Engineer: The target is 7,8-dihydroneopterin aldolase, an enzyme of folate biosynthesis. Its sequence is: MTANDAIHVRGLRLWAHVGVLEQERRDGQWFSLDISLWTDLSSAAAADDLAGSMDYSLAIRSLQALAREIRCLTIEHFSDRVLDRLEQLYGAVPMRLTLSKCAAPVPGFDGVVAVERARHGAP

The binder is an antibody Fv, numbered sequentially along each chain, and starts as: VH: QVQLVQSGAEVKKTGSSVKVSCKASGYGSSVYYIHWVRQAPGQALEWMGHFRAHRNEAKYNDKFKGRVTLTVDRSMSTAYMELSSLRSEDTAMYYCKTWQVKGDYWGQGTMVTVSS VL: DIVMTQSPDSLAVSLGERATINCKSSQSLFNSDVGLEALTWYQQKPGQPPKLLIYWASSRASGVPDRFSGSGSGTDFTLTISSLQAEDVAVYYCQNGYSSPYTFGQGTKVEIK

Modelled complex:
């Protein structure tokens, strides 16, 4: 078994009322979330058994609920709440996320604003 | 894999303090979220508290009423539990532990014997 | 504080037979934020630290044999060993994971009959 095994959730779209501008908090906007959780996958792979793996659907549903409820100024704070929820669900597993504003309201800017966060010794 | 190695056994007098260390090593090791649990001889497990390092936050079982202090030294990958005003009923095996969804990691335990 | 009560206190079971341990909490352990029951089961053999068996009421930890299963909801939970093996002789504890203090049950000693 290798310590580099991971489960990835890519492209989780979340509608949330988060941003420094009042319009962002009032109207909401789309965010995209990429998550990585490092865990030993060898038991699940050998046994073809969900019990030996991590149920990532819990993260998806719980984070969708979090996004509907959260109200805050910064994507840093939002990302911290995401990490807290993942820790609640899965414990102190190594984890990394990237949380992106899909359409930041900055005139003349058509790129992406994102934060990358890690906990528990993620690579 | 993660290992939690605790400091050695202690013999203490009533009224003194003890400080138990818990050093994490190995890939994915973390002192970011450490629980402390004790077990008196022949008795059930008892949760003492936890420390969440990224929040710099400790939470305690009120049963101990301010006698427990939990800290973490990230640079040394070490968590500490200090229990003050020791009583004979504090004689117990003290464990540190993390929790991860696929399994948890426990220290080997530190026996603390309190005599009058 | 949530009180966790296990039954029986001790249990003698023949090899290959089913062992059933019950755990009752003084209040619901259902965590509505995550939609799961915050109950954990541990196995402890003499001279060893506890070992995680089951988390979120029914999920087996890594390396735990299929003969171990957890079930229940609300305030009533069960750990089942479907076919007891010699190495399963231990004390089993349930733990409240819903709110601090994260209290344990008093333990159930399982022995070979």
């Amino acid at each position: 078994m290798t310590a580099n095994d991971a489960i990835h959730v890519r492209g989780l779209r979340l509608w949330a009322h988060v941003g420094v501008l009042e319009q962002e908090r009032r109207d909401g906007q789309w965010f995209s979330l990429d998550i990585s959780l490092w865990t030993d996958l060898s038991s699940a792979a050998a046994a073809d058994d969900l019990a030996g793996s991590m149920d990532y659907s819990l993260a998806i549903r719980s984070l969708q609920a979090l996004a509907r409820e959260i109200r805050c100024l910064t994507i840093e704070h939002f990302s911290d709440r995401v990490l807290d929820r993942l820790e609640q669900l899965y414990g102190a597993v190594p984890m990394r996320l990237t949380l992106s504003k899909c359409a930041a309201p900055v005139p003349g800017f058509d790129g992406v604003v994102a934060v990358e966060r890690a906990r528990h010794g993620a690579p | 894999q993660v290992q939690l190695v605790q400091s050695g056994a202690e013999v203490k007098k009533t009224g003194s303090s003890v400080k138990v260390s818990c050093k994490a090593s190995g890939y994915g090791s973390s002192v970011y979220y450490i629980h402390w649990v004790r077990q008196a001889p022949g008795q059930a497990l008892e949760w003492m508290g936890h420390f969440r390092a990224h929040r710099n936050e400790a939470k305690y079982n009120d049963k101990f009423k301010g006698r427990v202090t939990l800290t973490v030294d990230r640079s040394m990958s070490t968590a500490y539990m200090e229990l003050s005003s020791l009583r004979s009923e504090d004689t117990a095996m003290y464990y540190c532990k993390t929790w991860q969804v696929k399994g948890d990691y426990w220290g080997q335990g530190t026996m603390v014997t309190v005599s009058s | 504080d949530i009180v966790m009560t296990q039954s029986p206190d001790s249990l003698a079971v023949s090899l290959g037979e089913r062992a059933t341990i019950n755990c009752k909490s003084s209040q619901s352990l259902f965590n509505s934020d995550v939609g799961l029951e915050a109950l954990t089961w541990y196995q402890q053999k003499p001279g060893q630290p506890p070992k995680l068996l089951i988390y979120w009421a029914s999920s087996r930890a890594s390396g735990v044999p299929d003969r171990f299963s957890g079930s229940g909801s609300g305030t009533d939970f069960t750990l089942t060993i479907s076919s007891l093996q010699a190495e399963d002789v231990a004390v089993y504890y349930c733990q409240n994971g819903y709110s601090s203090p994260y209290t344990f049950g008093q333990g159930t000693k399982v022995e070979i009959k």

Where does it sit?

Analyst: Across helices and neighbouring loops, around target D84 to V93, with target R119 and H120 to one side. Every structure and outcome here is computed, and none is measured. Binder residues carry the label heavy or light; the others are the target's.

Engineer: The first trial is heavy W99->V/light D33->N. Heavy W99, in CDR-H3, lies against target L89, Y90 and G91 and shares a backbone hydrogen bond with A92. Light D33 grazes S62 and R85. What happens?

Analyst: The modelled interface deteriorates sharply, with no reliable placement of the binder. Valine probably cannot cover the surface the indole does, though the substitutions are not separated.

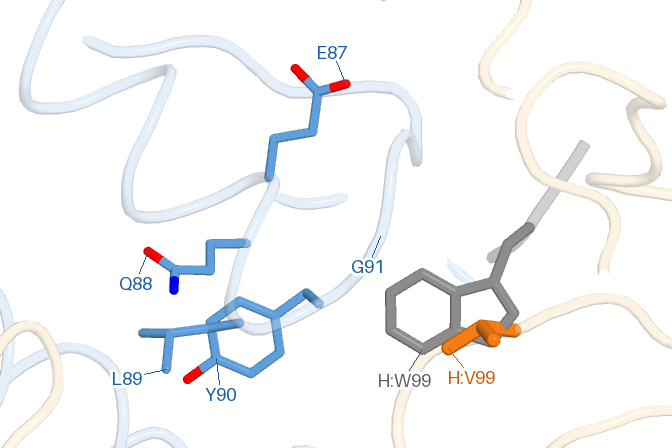
Heavy W99->V by target E87 to G91, with the old side chain gray, the new orange and target residues blue. Each close-up shows one of several predicted models, with close polar atoms joined by dashes; only those that persist from model to model count as bonds in the text.

Engineer: And light V34->A/L36->Y? These CDR-L1 residues rest on target L89 and L58, respectively.

Analyst: That is predicted to be very harmful, and no dependable pose emerges. Shrinking one hydrophobic side chain while enlarging the other may spoil the fit against the leucines.

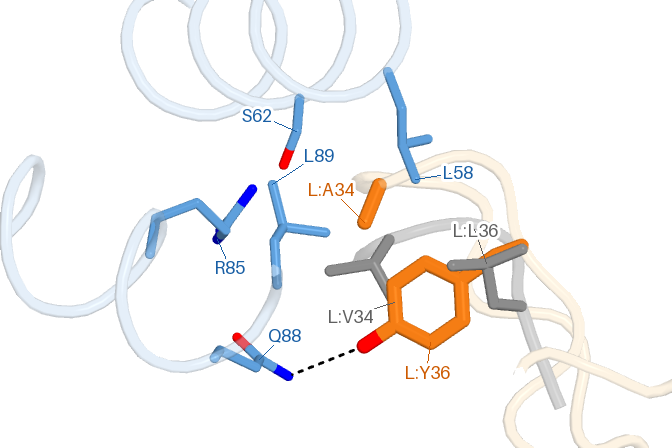
Light V34->A/L36->Y by target L58, R85 and L89.

Engineer: What about heavy W99->R/Q100->I? Beside the tryptophan's contacts, heavy Q100 hydrogen-bonds to the target A92 backbone and touches V93.

Analyst: The modelled interface deteriorates severely, leaving the pose uncertain. Arginine puts charge on a largely nonpolar patch, and isoleucine has no side-chain hydrogen bond to offer; either could matter.

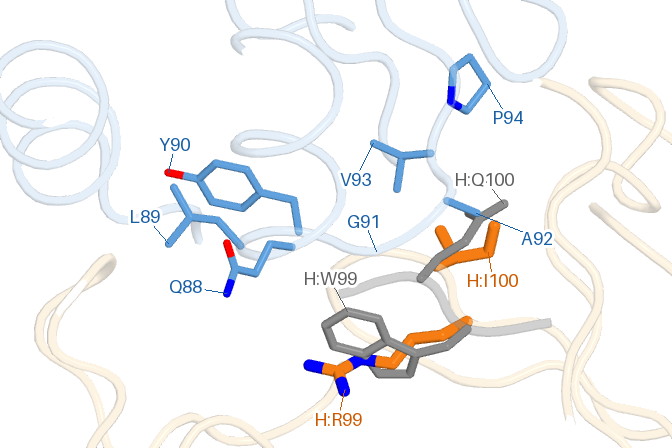
Heavy W99->R/Q100->I by target Q88 to P94.

Engineer: Take light D33->A/V34->L, at the positions skimming target S62 and R85 and resting on L89.

Analyst: It is predicted to be harmless, without a gain, so the start remains the incumbent. The leucine reaches R85 and Q88 as well as L89, while the alanine stays marginal. There seems to be room for a larger aliphatic group, and little need for the aspartate.

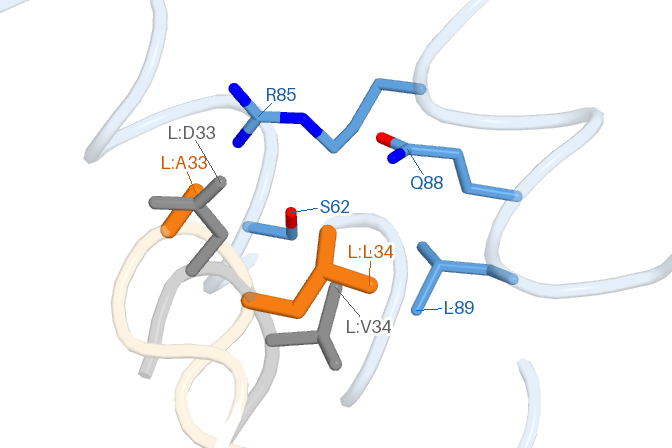
Light D33->A/V34->L by target S62, R85, Q88 and L89.

Engineer: How does heavy Y27->V/W99->V fare? Heavy Y27, in CDR-H1, touches target A3, and the tryptophan covers L89 to G91.

Analyst: It is predicted to be strongly harmful, with no trustworthy pose. Losing heavy W99 is common to this and the earlier tryptophan trials, making it the likeliest cause.

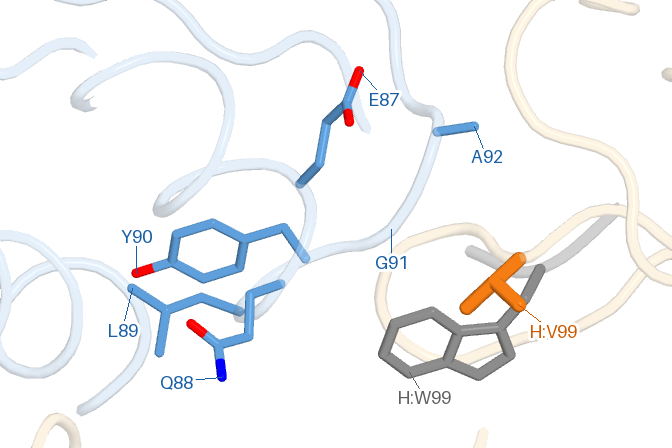
Heavy W99->V by target E87 to A92.

Engineer: Consider heavy R52->K/V101->I. The CDR-H2 arginine forms salt bridges with target D84 and E87, near the like charge of R119. The valine touches Y90 and hydrogen-bonds to it through the backbone.

Analyst: The modelled interface is about as good as before, and the incumbent stays. Lysine keeps only the E87 bridge but avoids R119. Isoleucine retains the Y90 contacts and adds L37, T39, M54 and V93. Gains and losses may cancel.

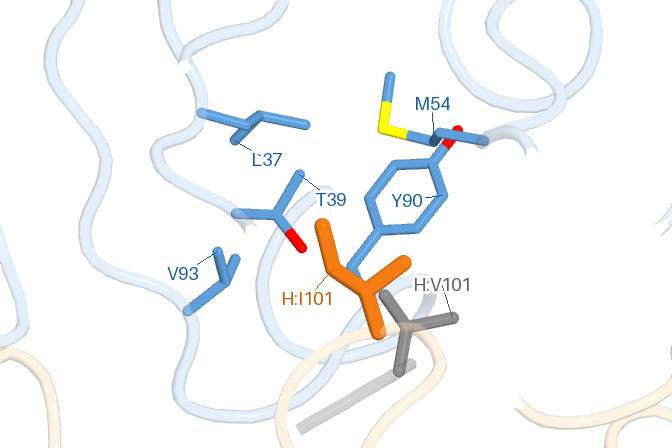
Heavy V101->I by target L37, T39, M54, Y90 and V93.

Engineer: What of light Y55->H/R60->M? The framework tyrosine brushes target S53, while the CDR-L2 arginine bridges to D49 and touches A51.

Analyst: This is predicted to be helpful and becomes the incumbent. The histidine has no steady contact, and methionine only grazes A51. Heavy K102 shifts its hydrogen bond from the G52 backbone to that of A51, and light V34 gains Q88. The contacts do not readily explain an improvement that costs a salt bridge.

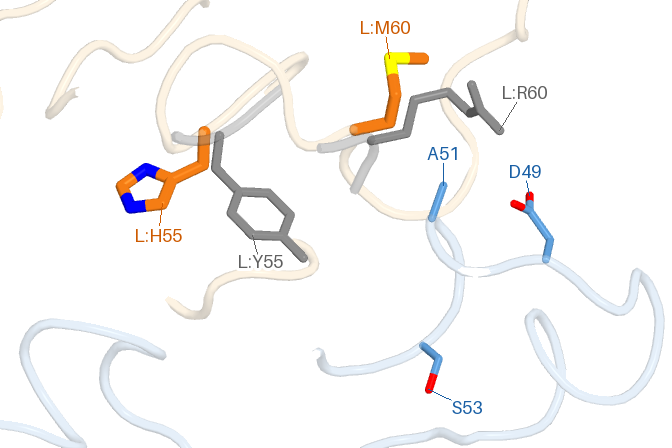
Light Y55->H/R60->M by target D49, A51 and S53.

Engineer: And light V34->T/L36->F? The valine now meets target Q88 and L89, and the leucine meets L58.

Analyst: The modelled interface deteriorates, so both are dropped. The same partners remain, so the contacts give no explanation. A polar hydroxyl near L89 or a rigid ring against L58 might fit less well.

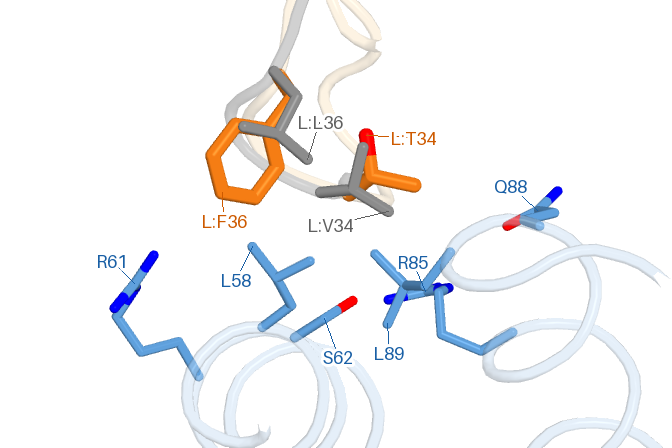
Light V34->T/L36->F by target L58, Q88 and L89.

Engineer: Next comes heavy Y27->R/Y32->D. In the incumbent these tyrosines lie against target M1 and H120, respectively.

Analyst: The modelled interface improves, and both are carried forward. Arginine only skims M1, T2 and N4. Aspartate keeps the H120 contact and adds a hydrogen bond to its backbone, a plausible source of the gain, though neither substitution is isolated.

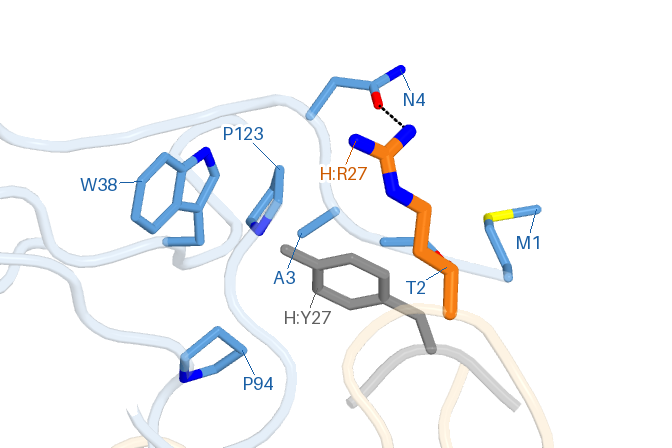
Heavy Y27->R by target M1 to N4, W38 and P94.

Engineer: What does heavy D32->S/light N31->T do? The aspartate holds the target H120 backbone, and the asparagine just reaches Q88.

Analyst: It is predicted to be harmless but no better, and is not kept. Serine hydrogen-bonds to H120 itself, and threonine stays peripheral. A small hydrogen-bonding group seems sufficient at heavy 32, charged or not.

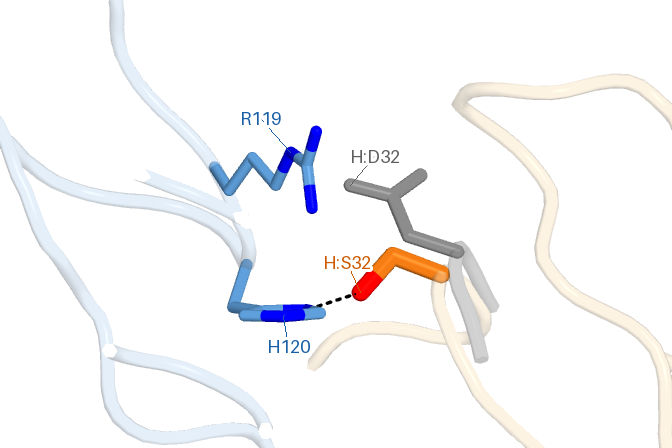
Heavy D32->S by target R119 and H120.

Engineer: Suppose we take heavy R27->Y/W99->R. The arginine brushes the target's N-terminus. The tryptophan covers Q88, Y90 and G91, with its backbone bond to A92.

Analyst: That is predicted to be harmful, and the incumbent stands. Tyrosine touches T2, A3, T39 and D40 and bonds to the A3 and D5 backbones. But the new arginine contacts only G91, and both it and heavy Q100 lose A92. Extra contacts at the edge apparently cannot offset a loosened centre.

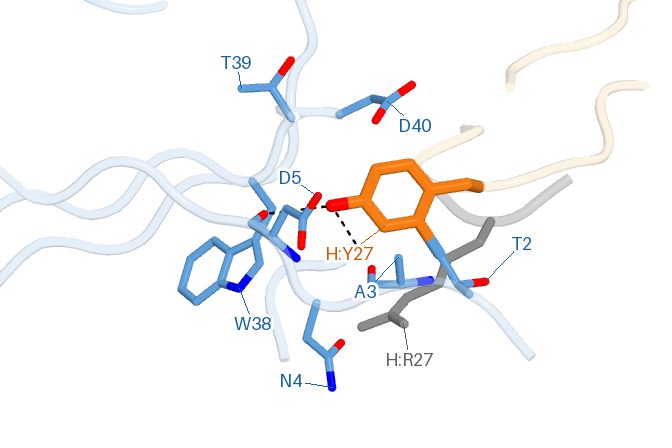
Heavy R27->Y by target T2 to D5 and W38 to D40, with the old binder laid onto the new pose.

Engineer: How about heavy G28->R/R55->K? The glycine sits loosely by target P94, H120 and G121. The arginine bridges to D80 and D84, close to R81 and R119.

Analyst: The pair is predicted to be helpful, giving a new incumbent. Heavy R28 reaches P94 and P123 and hydrogen-bonds to N4 and the A3 backbone. Lysine keeps the bridges while escaping R81, and heavy H54 gains a hydrogen bond to E87. Added reach and reduced repulsion could both contribute.

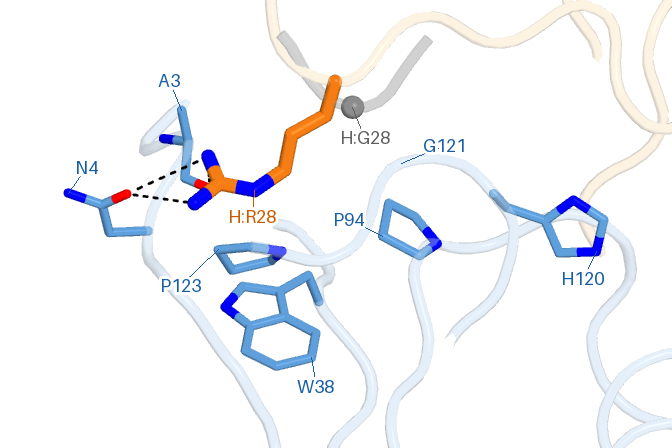
Heavy G28->R by target A3, N4, P94 and P123.

Engineer: And heavy R27->Y/V101->Y? The arginine now touches target A3 and bonds to N4, and the valine still holds Y90.

Analyst: The modelled interface is essentially unchanged, so neither is adopted. Each tyrosine reproduces its predecessor's contacts. Heavy 101 may be tolerant because its hydrogen bond uses the backbone. The result also points to heavy W99->R as the earlier liability, more than the tyrosine at heavy 27.

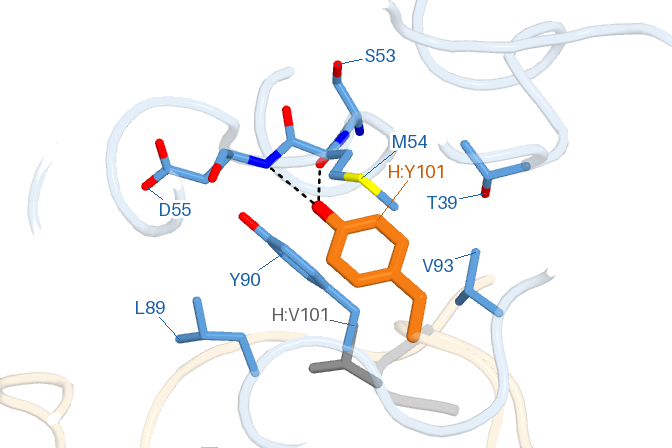
Heavy V101->Y by target T39, M54, Y90 and V93.

Engineer: What follows from heavy Y33->L/light N31->D? The tyrosine leans on target E87, and the asparagine grazes Q88.

Analyst: The modelled interface improves, and both are kept. Leucine touches G91 as well as E87, and aspartate hydrogen-bonds to Q88. Heavy W99 regains L89, although heavy R27 and R28 lose hydrogen bonds near the N-terminus. A closer fit around the helix end may outweigh those losses.

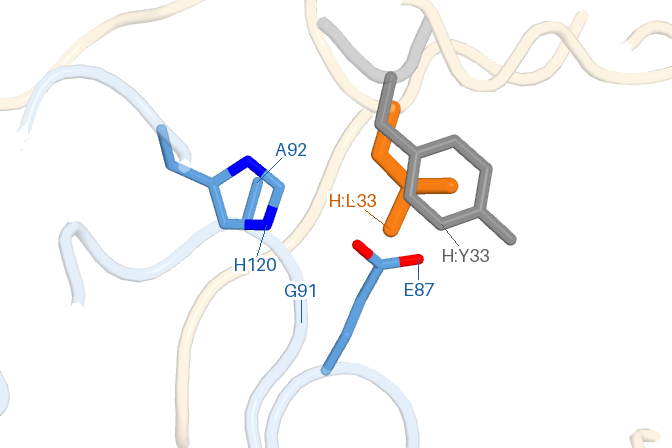
Heavy Y33->L by target E87, G91, A92 and H120.

Engineer: Which design is best overall?

Analyst: That one, with a confidently modelled interface predicted to be far better than the start. It carries heavy Y27->R/G28->R/Y32->D/Y33->L/R55->K and light N31->D/Y55->H/R60->M.

Its sequence is: VH: QVQLVQSGAEVKKTGSSVKVSCKASGRRSSVDLIHWVRQAPGQALEWMGHFRAHKNEAKYNDKFKGRVTLTVDRSMSTAYMELSSLRSEDTAMYYCKTWQVKGDYWGQGTMVTVSS VL: DIVMTQSPDSLAVSLGERATINCKSSQSLFDSDVGLEALTWYQQKPGQPPKLLIHWASSMASGVPDRFSGSGSGTDFTLTISSLQAEDVAVYYCQNGYSSPYTFGQGTKVEIK

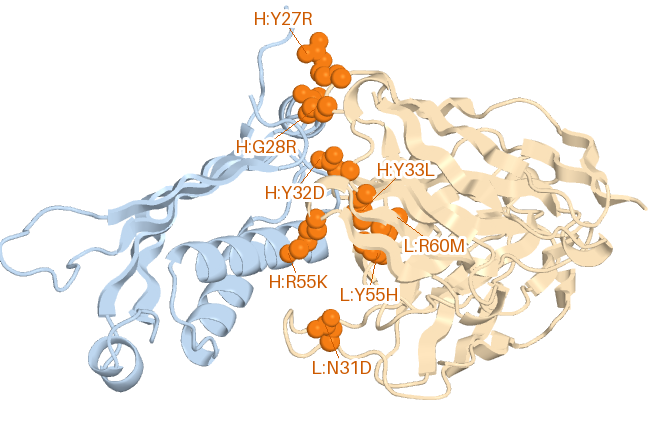
The final complex, with the target pale blue, the binder pale orange and side chains that differ from the start as orange spheres.

Engineer: So what does this target want from a binder?

Analyst: The predictions favor a CDR-H3 anchor, with heavy W99 over target Q88 to G91, heavy Q100 bonding to A92, and the heavy 101 backbone bonding to Y90. They favor positive side chains at heavy 52 and 55 facing D80, D84 and E87, and aliphatic ones at light 34 and 36 against L89 and L58.

Around that core, the preferred designs have a small hydrogen-bonding residue at heavy 32 for H120, arginine at heavy 28 reaching P94, leucine at heavy 33, and aspartate at light 31 for Q88. Heavy 27 and 101 accept varied side chains, and the salt bridge to D49 appears dispensable.

The predictions argue against replacing heavy W99 with valine or arginine, and against pairing a smaller or polar light 34 with an aromatic light 36. All these preferences come from paired substitutions, so individual credit remains an inference.